Side chains at the interface of a nanobody and a Tlde1 domain

The target is a Tlde1 domain-containing protein from the bacterial family Erwiniaceae, and the sequence used may be just one domain of it. The site consists mostly of loops and strands, where hydrophobic side chains lie among charged ones.

Target sequence: MPWIFQQSTGRLSHNQQSIEQGYSGFPPHVNRPDSQHRVNLGPIPIGEYRLGIVTSSRGPLTIVLHPSPHNIMFGRHSFRIHGDSLTKPGYASQGCINLKARTRQLMANSADRLVRVIR

Starting nanobody: EVQLVESGGGLVQPGGSLTLSCAASGSISSFYGMAWYRQAPGKKRELVAGIISSGGTSYMDSVKGRFTISRDNAKNSVYLQMNSLRAEDTAVYYCAAPSITAVSFTVYWGQGTLVTVSS

All structures and binding effects here are computed, not measured in a laboratory. Each round edits the reference, the best nanobody so far. Numbering runs sequentially along each chain rather than following an antibody scheme, and residues are the binder's unless marked as the target's. CDR1, CDR2 and CDR3 are the nanobody's binding loops.

Round 1 changes tyrosine 32 to histidine in CDR1 and proline 98 to glutamate in CDR3. The original residues rest against target Ile46 and Ile72, respectively. The variant comes out far behind in the prediction and has no reliable pose. Placing a charge beside hydrophobic target Ile72 may be costly.

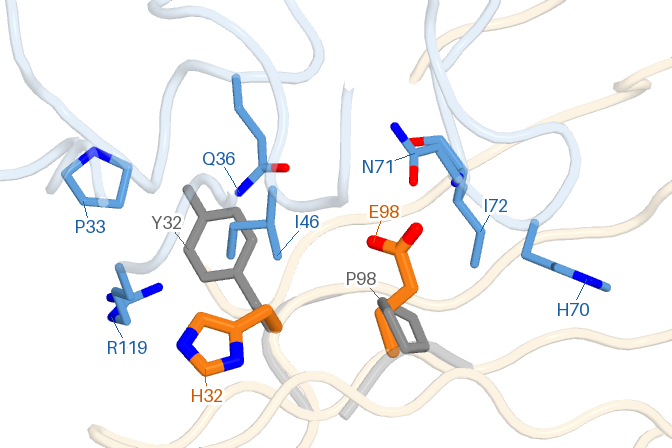
Tyrosine 32 to histidine and proline 98 to glutamate are overlaid on the reference pose near target Ile46 and Ile72, with old side chains gray, new ones orange and target residues blue. Here and below, any dashes link polar atoms that lie close in one sampled model; the description keeps to bonds found in a majority of the models.

Round 2 changes glycine 50 to glutamate and serine 54 to alanine in CDR2, and phenylalanine 105 to aspartate in CDR3. Gly50 grazes target Phe74, Ser54 meets target Asp34, and Phe105 lies against target Glu48. These edits are predicted to impair binding severely. No dependable placement emerges, though repulsion between Asp105 and target Glu48 is a plausible contributor.

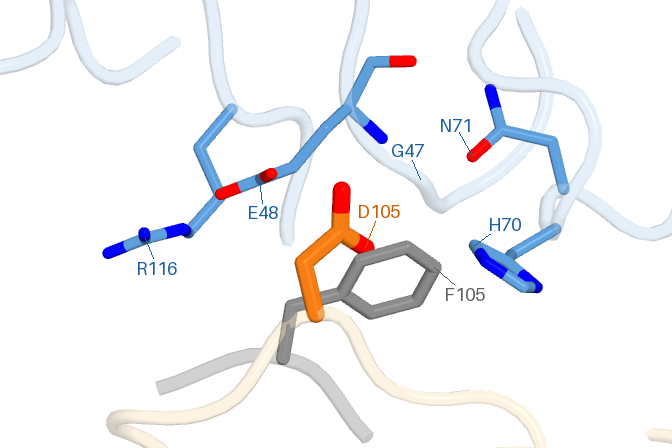
Phenylalanine 105 to aspartate, overlaid on the reference pose near target Glu48.

Round 3 changes threonine 101 to asparagine and phenylalanine 105 to asparagine, both in CDR3. Thr101 only brushes target Arg116 and Ile118, while Phe105 covers target Glu48. The pair is expected to reduce affinity greatly. The pose is uncertain, so the lost aromatic surface is only a possible cause.

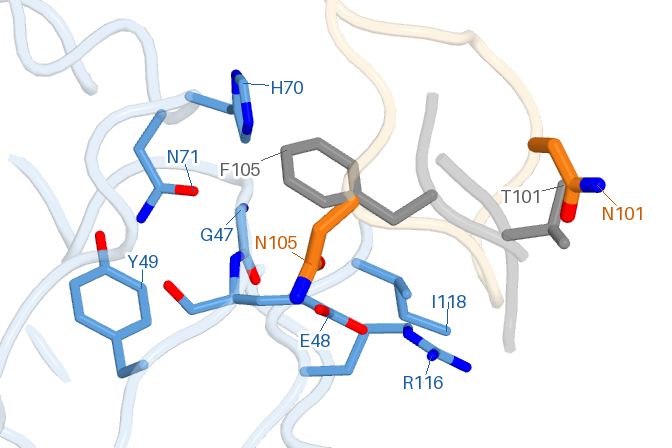
Asparagines at 101 and 105, overlaid on the reference pose near target Glu48 and Arg116.

Round 4 changes tyrosine 32 to leucine, proline 98 to arginine and phenylalanine 105 to tyrosine, replacing the partners of target Ile46, Ile72 and Glu48. This is predicted to be very damaging. Arginine may be too bulky for proline's place, but there are no trustworthy contacts to confirm it.

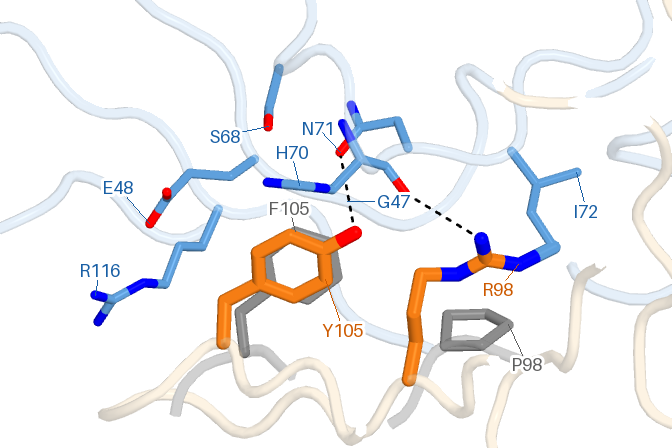
Phenylalanine 105 to tyrosine and proline 98 to arginine, near target Glu48 and Ile72.

Round 5 changes glycine 56 to valine in CDR2 and alanine 102 to glutamate in CDR3. Gly56 hardly reaches target His37, and Ala102 makes a backbone hydrogen bond to target Arg116. The variant comes out ahead in the prediction and becomes the reference. Val56 now sits against target His37 and Phe74, while Glu102 keeps the backbone bond and lies along target Ile4 and Ile118. Elsewhere, framework Tyr37 gains contact with target His70, and Ser54 leaves target Asp34. Both larger side chains probably bury surface that was left open.

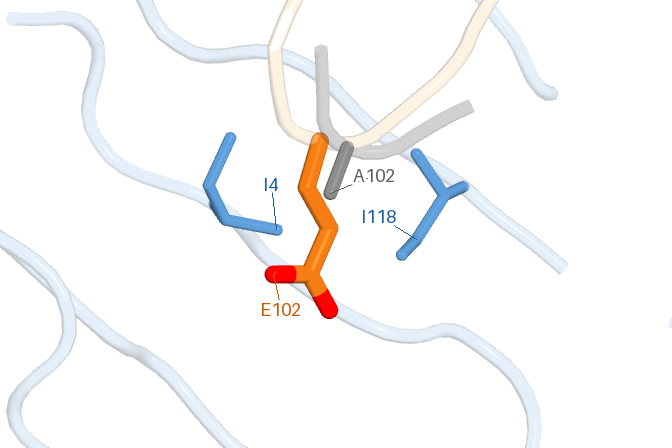
Alanine 102 to glutamate, beside target Ile4 and Ile118.

Round 6 changes isoleucine 52 to aspartate and valine 56 to isoleucine in CDR2. Ile52 presses on target Ile72 and Phe74, and Val56 on target His37 and Phe74. Binding is predicted to be badly impaired, and no convincing pose appears. Aspartate likely suits this hydrophobic patch poorly, since burying a charge means stripping away its water.

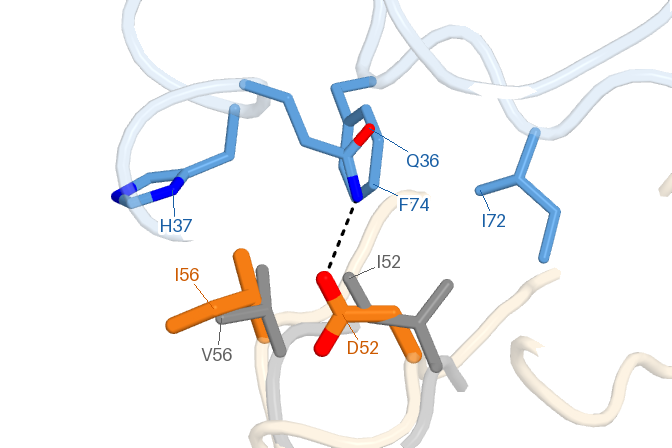
Isoleucine 52 to aspartate and valine 56 to isoleucine, near target His37, Ile72 and Phe74.

Round 7 changes tyrosine 32 to phenylalanine, isoleucine 52 to alanine and phenylalanine 105 to valine. Tyr32 touches target Ile46, Ile52 covers the hydrophobic patch, and Phe105 now spans target Glu48, His70 and Arg116. The prediction puts this variant far behind, with its placement unresolved. Every edit trims a contacting side chain, so the losses may add up.

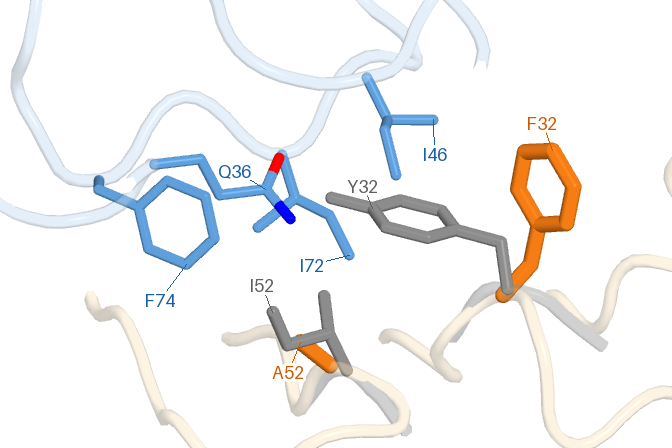
Tyrosine 32 to phenylalanine and isoleucine 52 to alanine, overlaid on the reference pose near target Ile46 and Phe74.

Round 8 changes isoleucine 52 to aspartate, at the hydrophobic patch, and serine 104 to threonine, where CDR3 skims target Arg116. A large reduction in affinity is expected. Asp52 still touches target Phe74 but loses target Ile72, and Ser58 loses its hydrogen bond to the backbone of target Phe74. Thr104 behaves like the serine, making aspartate the likelier cause.

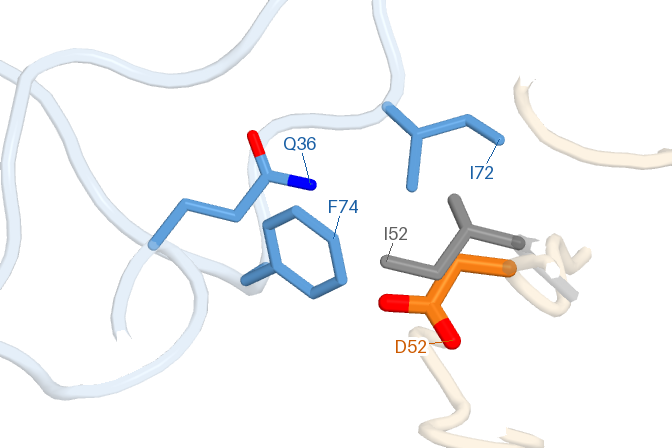
Isoleucine 52 to aspartate, beside target Ile72 and Phe74.

Round 9 changes serine 104 to threonine and phenylalanine 105 to serine. Ser104 grazes target Arg116, and the ring covers target Glu48, His70 and Arg116. The edits are predicted to be highly damaging. Ser105 hydrogen bonds to target Glu48 but no longer reaches target His70, suggesting that a small polar group cannot replace the ring's broad contact.

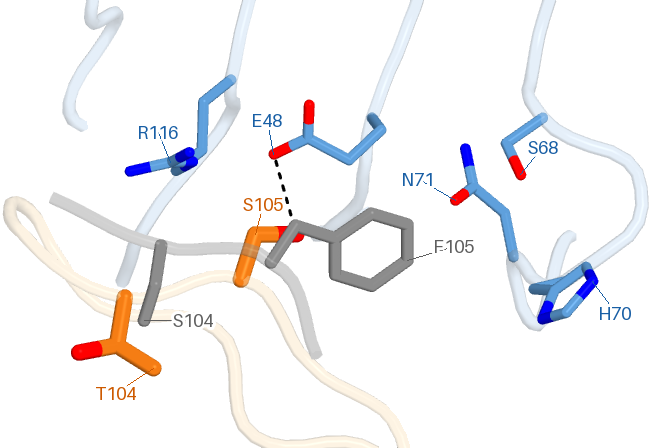
Phenylalanine 105 to serine and serine 104 to threonine, near target Glu48 and Arg116.

Round 10 changes proline 98 to threonine and phenylalanine 105 to arginine. Pro98 by now has no lasting target contact, while Phe105 still meets target Glu48, His70 and Arg116. The pair is predicted to improve binding and is carried forward. Arg105 forms a salt bridge with target Glu48 and a hydrogen bond to target Ser68. Charge pairing probably helps, although Thr98, itself without a steady partner, could affect loop shape.

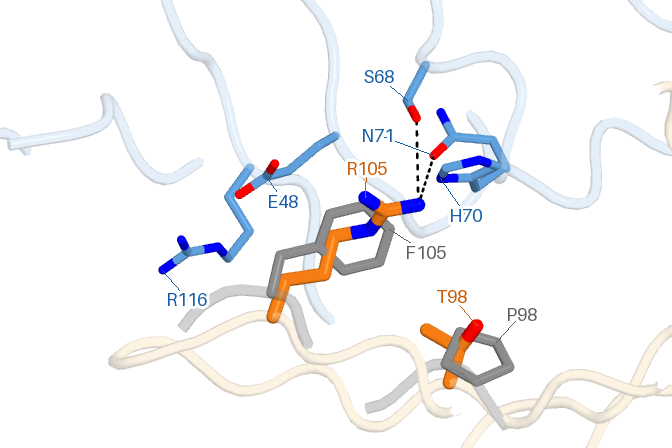
Phenylalanine 105 to arginine and proline 98 to threonine, near target Glu48 and Ser68.

Round 11 changes glycine 50 to asparagine and isoleucine 100 to valine. Gly50 brushes target Ile72, and Ile100 in CDR3 nestles against target Ile46, Gly47 and Arg116. The variant falls far behind in the prediction and cannot be placed reliably. Position 50 may lack room for a side chain, which would also fit round 2.

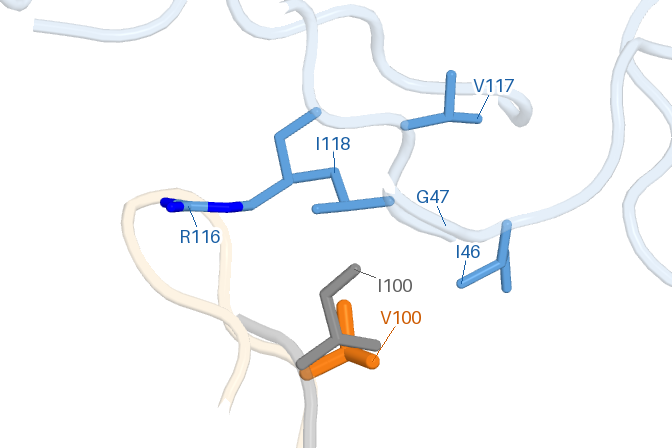
Isoleucine 100 to valine, overlaid on the reference pose near target Ile46 and Arg116.

Round 12 changes serine 58 to arginine, threonine 101 to serine and arginine 105 to glutamate. Ser58 in CDR2 bonds to the backbone of target Phe74, Thr101 skims target Arg116 and Ile118, and Arg105 pairs with target Glu48. The set is expected to reduce affinity sharply. The pose is unclear, but Glu105 would face a like charge, and Arg58 may disrupt the backbone bond.

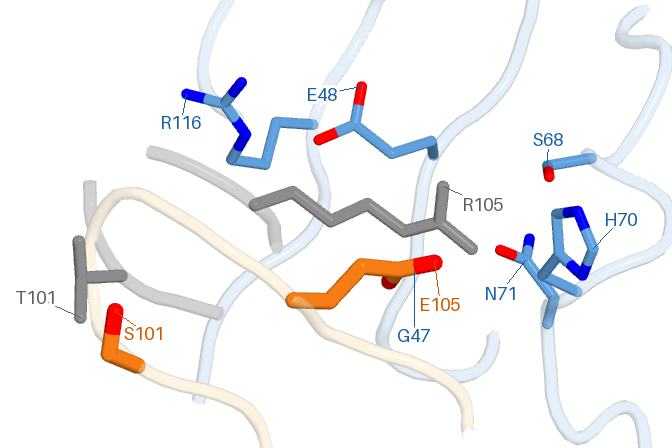
Arginine 105 to glutamate and threonine 101 to serine, near target Glu48 and Arg116.

Round 13 changes serine 53 to aspartate, isoleucine 100 to valine and arginine 105 to phenylalanine. Ser53 in CDR2 has no regular partner, Ile100 meets target Ile46, Gly47 and Arg116, and Arg105 engages target Glu48 and Ser68. The combination is predicted to be advantageous and becomes the reference. Asp53 forms a salt bridge with target Arg119, Val100 keeps only target Ile46, and Phe105 spreads across target Gly47, Glu48, His70 and Arg116. The new charge pair may drive the gain, though its effect is not isolated.

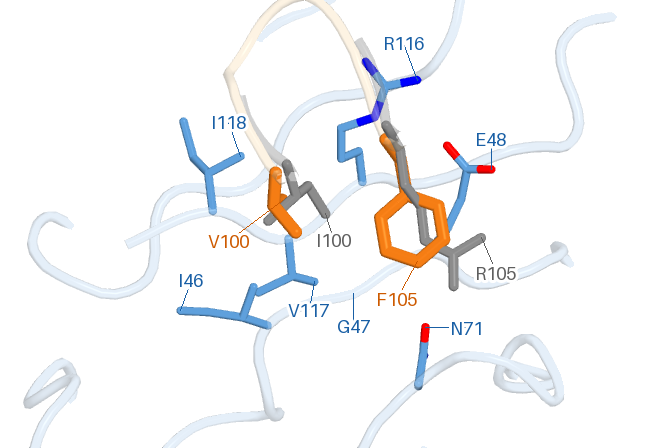
Arginine 105 to phenylalanine and isoleucine 100 to valine, near target Ile46 and Glu48.

Round 14 changes serine 58 to threonine, serine 104 to glycine and phenylalanine 105 to serine. Ser58 bonds to target Phe74, Ser104 grazes target Arg116, and Phe105 covers the surface around target Glu48. This variant comes out behind in the prediction. Thr58 stays in contact without the hydrogen bond, while Ser105 bonds to target Glu48 but gives up target Gly47 and His70. Either loss could matter.

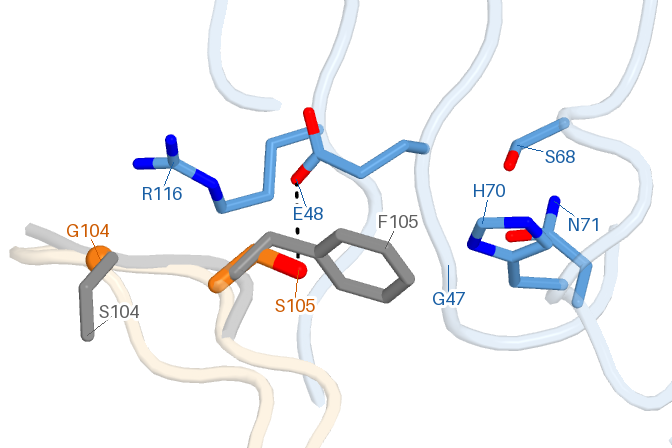
Phenylalanine 105 to serine and serine 104 to glycine, near target Glu48 and His70.

Round 15 changes isoleucine 52 to leucine and threonine 57 to arginine in CDR2. Ile52 lies on target Ile72 and Phe74, and Thr57 just reaches the latter. The edits are predicted to impair binding greatly. Leu52 loses target Ile72, Arg57 remains marginal, and the Ser58 hydrogen bond disappears. Shape may therefore matter at 52 as well as hydrophobicity.

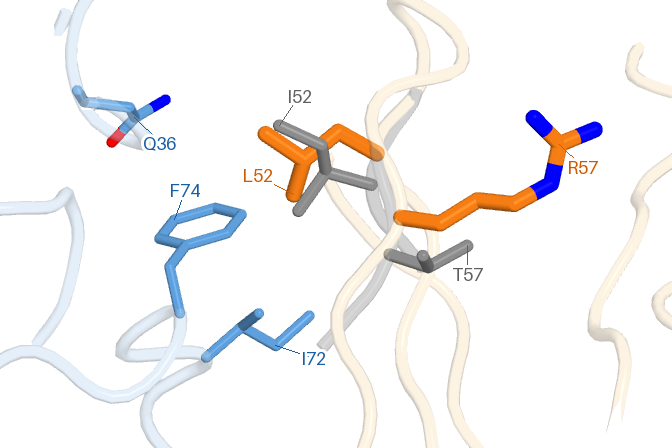
Isoleucine 52 to leucine and threonine 57 to arginine, near target Ile72 and Phe74.

Round 16 changes isoleucine 51 to threonine in CDR2 and valine 103 to proline in CDR3. The originals make glancing contact with target Ile72 and Arg116, respectively. Affinity is expected to fall steeply. Thr51 brushes target His70 and Pro103 meets target His66, but Glu102 loses its backbone bond, and Tyr37 and Phe105 leave target His70. Proline's rigid backbone may distort the loop.

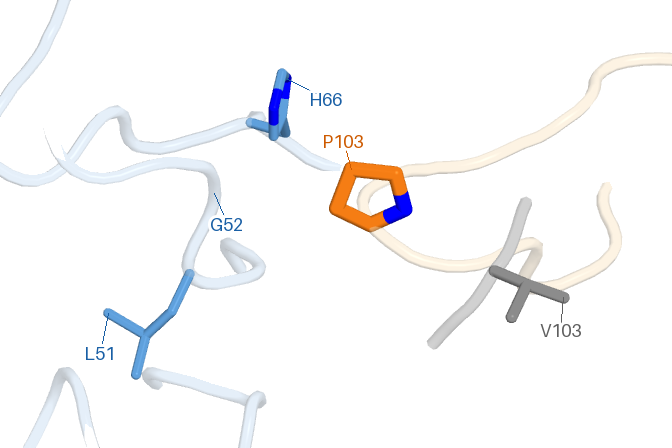
Valine 103 to proline near target His66, with the old binder overlaid on the new pose.

Round 17 changes tyrosine 32 to histidine and valine 56 to glycine. Tyr32 now hydrogen bonds to target Gln36 and leans on target Ile46 and Arg119, while Val56 covers target His37 and Phe74. The pair is predicted to be damaging. His32 retains only target Ile46, and Gly56 scarcely reaches valine's partners, so both are probably too small.

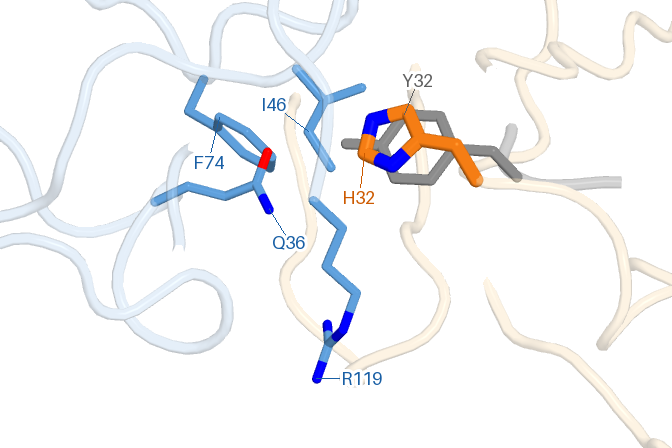
Tyrosine 32 to histidine, near target Gln36, Ile46 and Arg119.

The best design overall is that of round 13, which comes out far ahead of the start in the prediction and has a confidently modelled interface. It carries serine 53 to aspartate, glycine 56 to valine, proline 98 to threonine, isoleucine 100 to valine and alanine 102 to glutamate.

Final nanobody: EVQLVESGGGLVQPGGSLTLSCAASGSISSFYGMAWYRQAPGKKRELVAGIIDSGVTSYMDSVKGRFTISRDNAKNSVYLQMNSLRAEDTAVYYCAATSVTEVSFTVYWGQGTLVTVSS

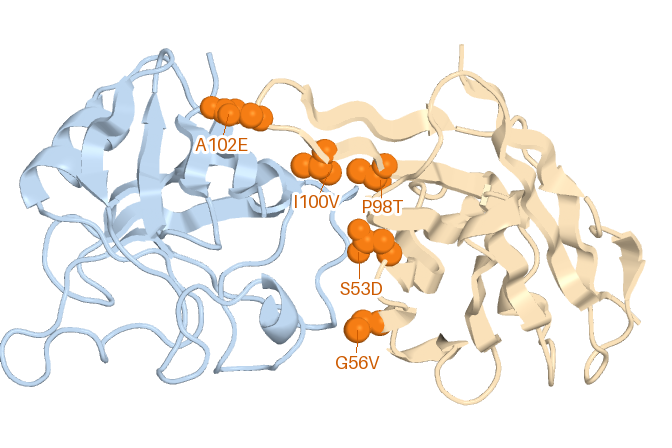
The whole final complex, with the target pale blue, the binder pale orange and side chains that differ from the start as orange spheres.

Because the edits come in groups, lessons about single positions remain inferences. In CDR2, the predictions favor branched hydrophobic side chains, Ile52 and Val56, around target Phe74, with a small hydroxyl at 58 to bond to its backbone and an acid at 53 facing target Arg119. In CDR1, they favor Tyr32, which combines packing with a hydrogen bond. In CDR3, they favor an aliphatic residue at 100 against target Ile46, Glu102 with its backbone bond to target Arg116, and either phenylalanine or arginine at 105 beside target Glu48. Tyr37, Val107 and Trp109 complete the interface around target His70. The predictions disfavor variants with small or acidic residues at 105, replacements for Ile52, added bulk at 50, charge at 98 or proline at 103.